Side-chain changes in an antibody Fv against a DUF4160 protein

An arginine stands on a strand of our target, a DUF4160 domain-containing protein from Burkholderiales, and faces the third heavy-chain loop of an antibody Fv. Around it lie a second arginine, the target's N terminus and a small loop of glycine and proline. Every structure and binding effect we discuss comes from computation rather than measurement.

Here is the target: MASLRHQHLRLVVYPNDHPPPHTHVIGPGWEIRVELSHPPALLTIGGPAKASDVTTALLAVAAHLAPLRALWRQLHD

And here is the starting Fv: VH: QVQLVQSGAEVKKPGASVKVSCKAFGYTFTDDFIHWVRQAPGQGLEWVGWINPNNGETNYAQKFQGRVTMTRDTSISTAYMELSRLRSDDTAVYYCAREGDKEVGFDIWGQGTMVTVSS VL: DIQMTQSPSSVSASVGDRVTIACRASESVGGWLNWYQQRPGKAPQLLIYAASNLQSGVPSRFSGSGSGTDFTLTINSLQPEDFATYYCQQTGSDSITFGGGTKLEIK

This is the structural model for those sequences.
């Protein structure tokens, strides 16, 4: 796996995940899966994430979209 | 058996530099961030910064900006912290620690490296 | 930087007691709060992550609670091996900070 950091958030790309290309935004007790589309799109919410956590996660992914897509290709090509 | 093993104790004079190493075992070194934390004798824990071993990106606490450099060598699974222009109040045990993927905390710590700065 | 204030700075208690240690952040850290135990001469060990989650291998007598600015570590039925210093840590900002520590002495 590989990860990036946006402020305090970790954005993780796993080698064994299935398409579509996506990242996991890791929080305290929750995990948000976000598609690496333009703009990024919510896929799933795991755990007790609030609406503000989802908004923050989408913005974090948007800020790092190009390098996250590169990580996906690196781990899946 | 996941572990971080650090280089041995150092004795330095004021104005010198020190470079501490942290070798990872039992996991994929580039997967997880490495943090550095120091502890002066009888004092609490102080965060120095982190490195992302995957890409070499770093973030340093403001107190250490301009004096600390964190690097890594992925071929030997080793992180480094170099502190320059040492002064007596840099005397501390320096720890490296791994930020766990799911725990969001520091789940594995090195044994610590004592750095003593004295005239 | 977010300042982390621990209280008390030290506490003395008997085996079997319930001990509570407080940690207060100068601004909200949400759930981004961890607790560590440090035995004399040893590296810190993670006890609680994300405010309330018990790290693997940590005894169930340890628990954490709180959110935002006010957090608590609780040790139920204190054991002799719990003699150590305890630190809180926030990871809810770009710059990570620790509390000043609470030294627990067992009589």
């Amino acid at each position: 796996m590989a990860s990036l950091r946006h402020q305090h958030l970790r954005l993780v790309v796993y080698p064994n995940d299935h398409p579509p290309p996506h990242t996991h935004v890791i929080g305290p007790g929750w995990e948000i899966r976000v598609e690496l589309s333009h703009p990024p799109a919510l896929l799933t919410i795991g755990g007790p994430a609030k609406a503000s956590d989802v908004t923050t996660a989408l913005l974090a992914v948007a800020a790092h979209l190009a390098p996250l897509r590169a990580l996906w290709r690196q781990l899946h090509d | 058996q996941v572990q971080l093993v650090q280089s041995g104790a150092e004795v330095k004079k004021p104005g010198a530099s020190v470079k501490v190493s942290c070798k990872a075992f039992g996991y994929t070194f580039t997967d997880d961030f490495i943090h550095w934390v120091r502890q002066a004798p009888g004092q609490g824990l102080e965060w120095v910064g982190w490195i992302n071993p995957n890409n070499g990106e770093t973030n340093y606490a403001q107190k250490f900006q301009g004096r600390v450099t964190m690097t890594r060598d992925t071929s030997i699974s080793t992180a480094y912290m170099e502190l320059s222009r040492l002064r007596s109040d840099d005397t501390a045990v320096y720890y490296c620690a791994r930020e766990g993927d799911k725990e969001v905390g520091f789940d594995i710590w090195g044994q610590g490296t004592m750095v003593t700065v004295s005239s | 930087d977010i300042q982390m204030t621990q209280s008390p700075s030290s506490v003395s208690a008997s085996v079997g007691d319930r001990v509570t240690i407080a940690c207060r952040a100068s601004e909200s850290v949400g759930g981004w709060l961890n607790w560590y135990q440090q035995r004399p001469g040893k590296a810190p060990q993670l006890l609680i992550y994300a405010a309330s989650n018990l790290q693997s291998g940590v005894p169930s007598r340890f628990s954490g609670s709180g959110s935002g600015t006010d957090f608590t570590l609780t040790i139920n039925s204190l054991q002799p091996e719990d003699f150590a210093t305890y630190y809180c840590q926030q990871t809810g900002s770009d710059s990570i900070t620790f509390g000043g520590g609470t030294k627990l002495e067992i009589k």

We number sequentially along each chain and mark binder residues VH or VL. Our arginine is target R10. At the start, VH E99 forms salt bridges with it and with target R5, while VH F33 and VH W50 rest against R5. VL W32 lies across target H8, L9, G27 and P28. We compare each candidate with the reference, the best design so far, which is initially this one.

We begin with W to Y at position 32 of VL, in CDR-L1. If this change were made, binding would probably be severely compromised. The tryptophan covers target H8, L9, G27 and P28, whereas the tyrosine variant cannot be placed reliably. We can infer that a smaller, more polar ring suits this broad patch less well.

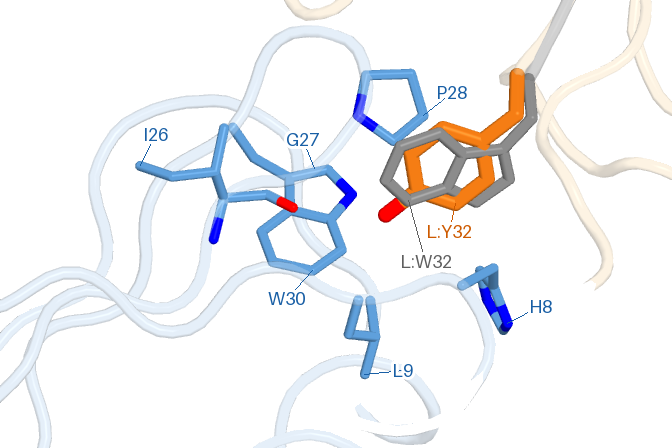
VL W32Y is overlaid on the reference pose near target H8, L9, G27 and P28, with the old side chain gray, the new one orange and target residues blue. Throughout, dashed lines are the polar contacts of just the one model drawn; the text counts only contacts that most of the models share.

Next door in CDR-L1, we take G to M at position 31 of VL. For this variant, predicted affinity falls sharply relative to the reference. The glycine only grazes target P28, and with methionine no dependable complex emerges. There may be no room for a large side chain, or the loop may need glycine's backbone freedom.

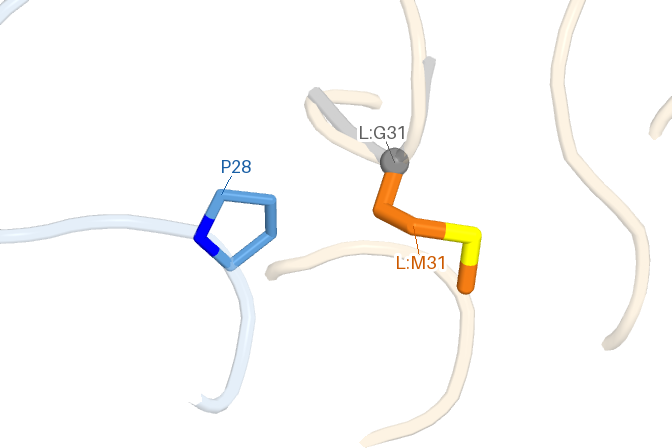
VL G31M is overlaid on the reference pose beside target P28.

Now consider E to R at position 99 of VH, in CDR-H3. Compared with the reference, this candidate shows a large loss of predicted affinity. Glutamate pairs with target R5 and R10; arginine leaves the binding arrangement uncertain. A positive charge facing two arginines would be expected to repel them.

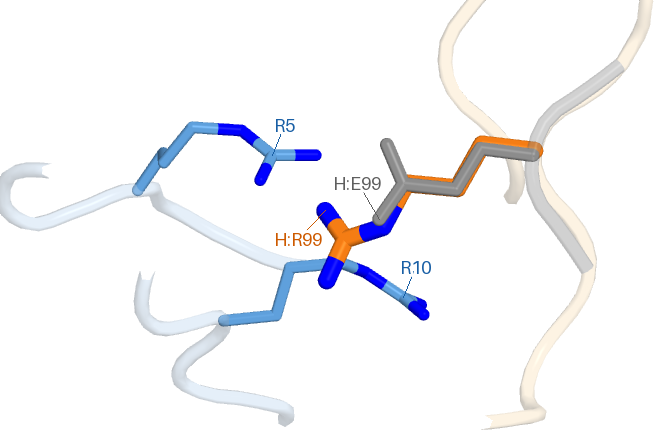
VH E99R is overlaid on the reference pose with target R5 and R10.

In CDR-H2 we have N to M at position 55 of VH. It appears strongly detrimental to modelled binding. The asparagine just brushes target L4, and the methionine variant has no trustworthy placement. So faint a contact does not explain so large an effect, and we stay with the starting design.

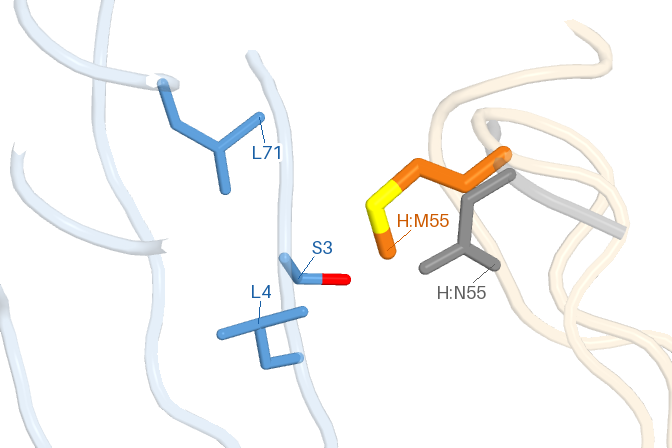
VH N55M is shown with target S3, L4 and L71.

Over in CDR-L2, the change is N to R at position 53 of VL. The modelled interface is plausibly more stable than that of the reference. Asparagine makes no lasting contact, but arginine lies against target G29 and hydrogen bonds to its backbone. Its length probably lets it reach a main chain that glycine leaves accessible. This candidate becomes the reference.

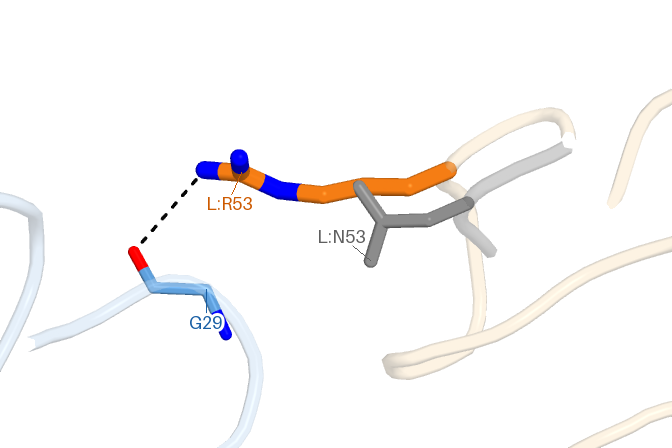
VL N53R is shown beside target G29.

With VL R53 in place, we try E to D at position 99 of VH. If this change were made, we would expect binding to suffer badly. Glutamate bridges target R5 and R10, while the aspartate variant finds no convincing fit. The charge is the same and the side chain is one carbon shorter, which suggests that geometry matters as well as charge. Glutamate stays.

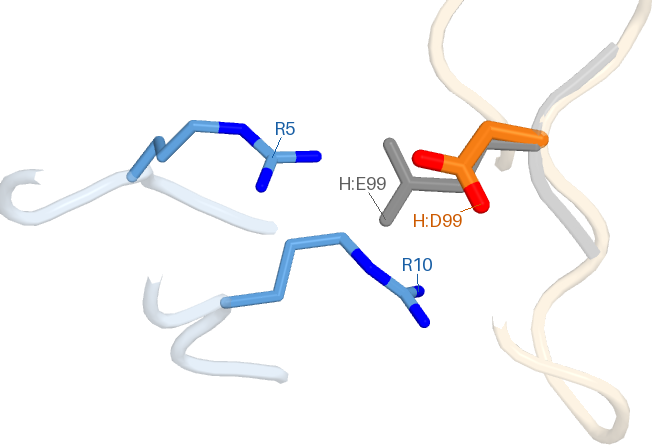
VH E99D is overlaid on the reference pose with target R5 and R10.

Our next candidate has N to F at position 54 of VH, in CDR-H2. For this variant, predicted affinity rises relative to the reference. Asparagine hardly reaches target A2 and L71, whereas phenylalanine settles against both. These residues, from a strand and a helix, form a nonpolar patch, and covering it is a likely source of the gain. We carry VH F54 forward alongside VL R53.

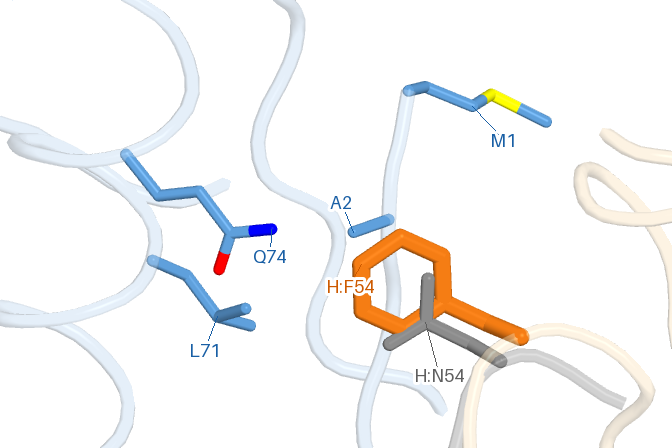
VH N54F is shown with target M1, A2, L71 and Q74.

Back in CDR-H3, take K to H at position 102 of VH. In comparison to the reference, this binder shows a steep loss of computed affinity. Lysine hydrogen bonds to target Y14 and forms a salt bridge with target E31. Histidine keeps that hydrogen bond and leans on Y14, but gives up E31. Nearby, VH D101 loses its salt bridge and backbone hydrogen bond to target R10, and VH V104 leaves target P28. The shorter, mostly neutral ring may unsettle the whole loop, so we cannot blame any single contact.

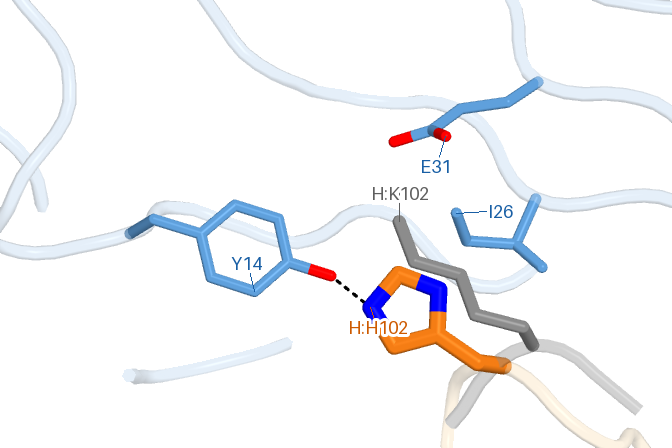
VH K102H is shown with target Y14, I26 and E31.

We return to W to Y at position 32 of VL, now on the current reference. It appears detrimental to predicted binding. This time we can see tyrosine touching target H8, G27 and P28 but missing L9, which tryptophan reaches. The salt bridge from VH D101 to target R10 also goes, as does the contact of VH V104 with target P28. The larger ring again seems the better cover, and we keep it.

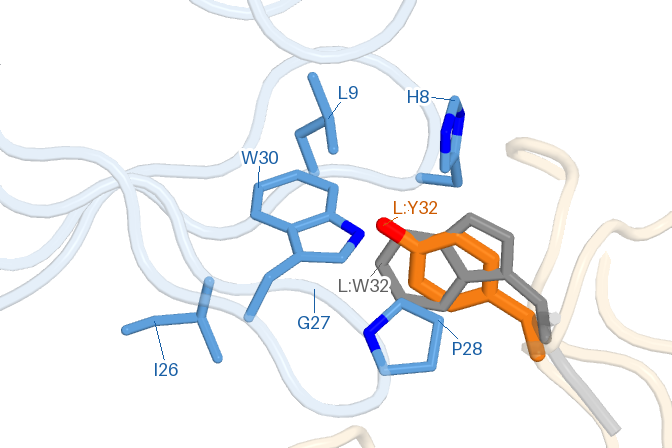
VL W32Y is shown with target H8, L9, G27 and P28.

In CDR-H1, the change is F to L at position 33 of VH. The resulting interface is predicted to be far less stable. In the reference, phenylalanine sits against target R5 and R10; with leucine, we get no reliable picture of the complex. A flat aromatic face suits arginine side chains, and a branched aliphatic group is probably a poor substitute.

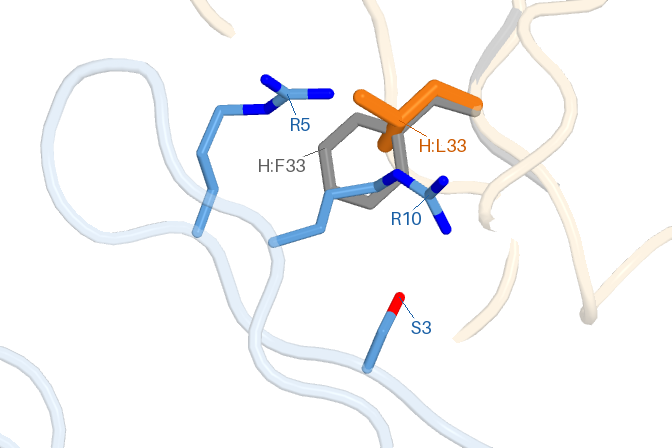
VH F33L is overlaid on the reference pose with target S3, R5 and R10.

Then comes F to V at position 54 of VH. If this change were made, binding would be expected to weaken. Phenylalanine spans target A2 and L71, but valine touches only A2. Being hydrophobic is apparently not enough without the reach to meet the helix, so phenylalanine stays.

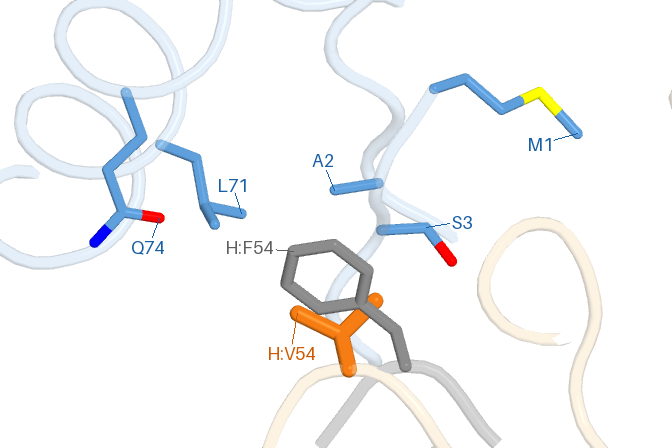
VH F54V is shown with target A2, L71 and their neighbours.

Now take D to I at position 101 of VH, in CDR-H3. For this variant, predicted affinity stays about level with the reference. Aspartate contacts target M1 and Y14, hydrogen bonds to Y14, and holds target R10 through a salt bridge and a backbone hydrogen bond. Isoleucine instead nestles against target M1, R10 and I26. Meanwhile, VH G100 loses its backbone hydrogen bond to R10, and VH K102 its salt bridge to target E31. New nonpolar contact may offset the polar losses, which cautions us against treating any of those bonds as indispensable. The reference keeps aspartate.

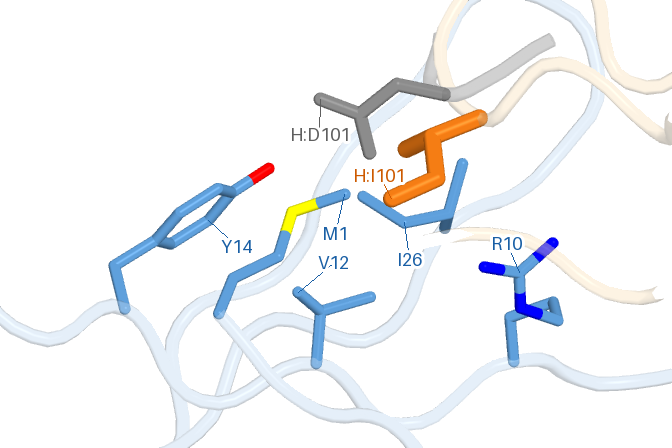
VH D101I is shown with target M1, R10, V12, Y14 and I26.

In CDR-L1 we have G to D at position 30 of VL. Compared with the reference, this binder shows a gain in predicted affinity. Glycine has no consistent partner, while aspartate forms a salt bridge with target K50. It also comes near the negative charge of target D53, but the attraction seems to outweigh that repulsion. VL D30 joins the reference.

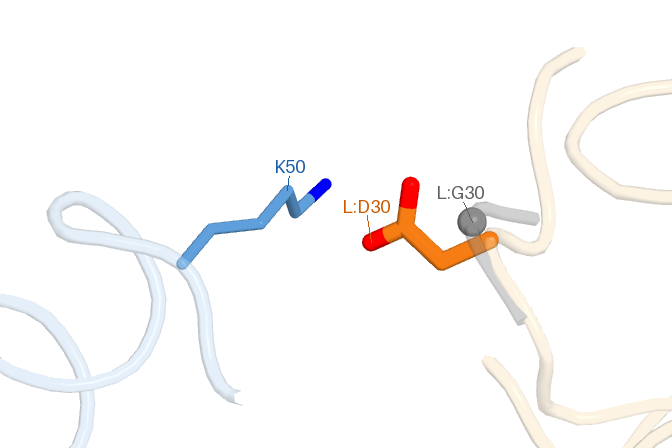
VL G30D is shown beside target K50.

Consider F to N at position 54 of VH, which restores the starting residue. It appears harmful to modelled binding. Where phenylalanine rests on target A2 and L71, asparagine merely skims them, and VH K102 also loses contact with target I26. This supports our reading that the patch favors a large nonpolar group, and we retain phenylalanine.

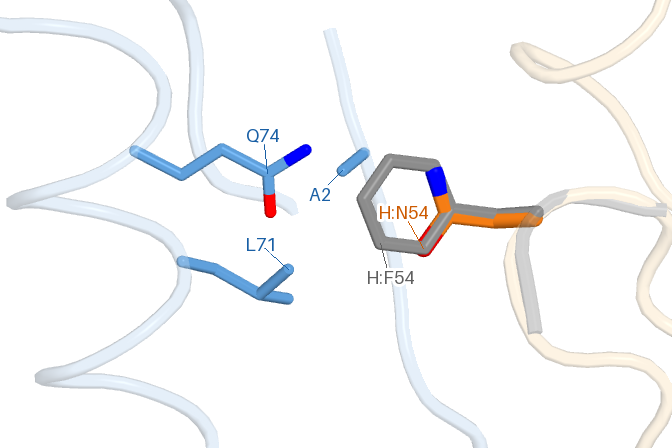
VH F54N is shown with target A2, L71 and Q74.

Another candidate carries G to W at position 31 of VL. Its modelled interface is plausibly much less stable than that of the reference. Glycine lightly touches target P28, and the tryptophan variant cannot be positioned with confidence. As with methionine, crowding or a strained loop could be responsible, though the contacts cannot tell us which.

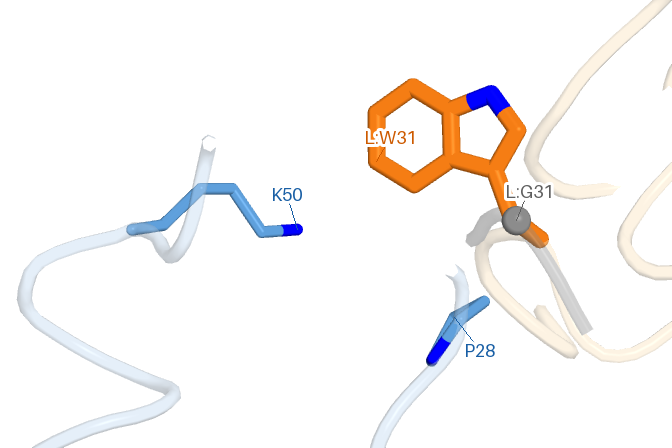
VL G31W is overlaid on the reference pose with target P28 and K50.

We revisit E to D at position 99 of VH, now with VH F54 and VL D30 present. If this change were made, we would predict binding to be greatly impaired. Here aspartate keeps glutamate's salt bridges to target R5 and R10 and adds a backbone hydrogen bond to R10. Yet VH F33 comes away from R10, and VH D101 loses its salt bridge and backbone hydrogen bond to that arginine. The shorter acid may satisfy the charges only by disturbing the arrangement around them, and we keep glutamate.

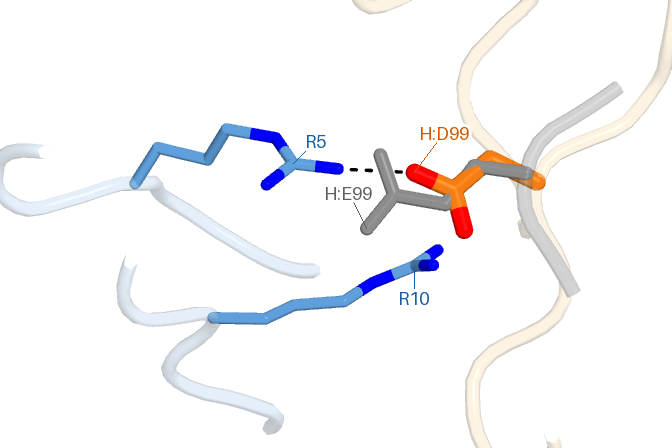
VH E99D is shown with target R5 and R10.

The best design of the series therefore carries VH F54, VL D30 and VL R53. It is predicted to bind far better than the start, and its interface is modelled with confidence.

Here is its sequence: VH: QVQLVQSGAEVKKPGASVKVSCKAFGYTFTDDFIHWVRQAPGQGLEWVGWINPFNGETNYAQKFQGRVTMTRDTSISTAYMELSRLRSDDTAVYYCAREGDKEVGFDIWGQGTMVTVSS VL: DIQMTQSPSSVSASVGDRVTIACRASESVDGWLNWYQQRPGKAPQLLIYAASRLQSGVPSRFSGSGSGTDFTLTINSLQPEDFATYYCQQTGSDSITFGGGTKLEIK

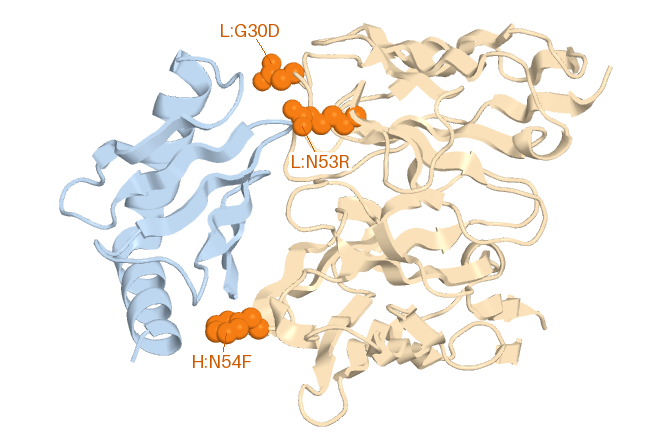
The whole final complex is shown with the target pale blue, the binder pale orange and the side chains that differ from the start as orange spheres.

So what does this target want from a binder? At the centre, the predictions favor glutamate at VH 99 and an aromatic ring at VH 33, together engaging target R5 and R10. They favor tryptophan at VL 32 across target H8, L9, G27 and P28, and lysine over histidine at VH 102, beside target Y14 and E31. VH 101 is more forgiving, accepting aspartate or isoleucine. Around this centre, they favor a large hydrophobic side chain at VH 54 for target A2 and L71, a long hydrogen-bond donor at VL 53 for the backbone of target G29, and an acid at VL 30 for target K50.

The same predictions argue against shortening the acid or reversing the charge at VH 99, and against shrinking the aromatic residues at VH 33, VH 54 and VL 32. They also favor keeping glycine at VL 31 and asparagine at VH 55, where bulkier replacements fare badly even though the original residues scarcely meet the target.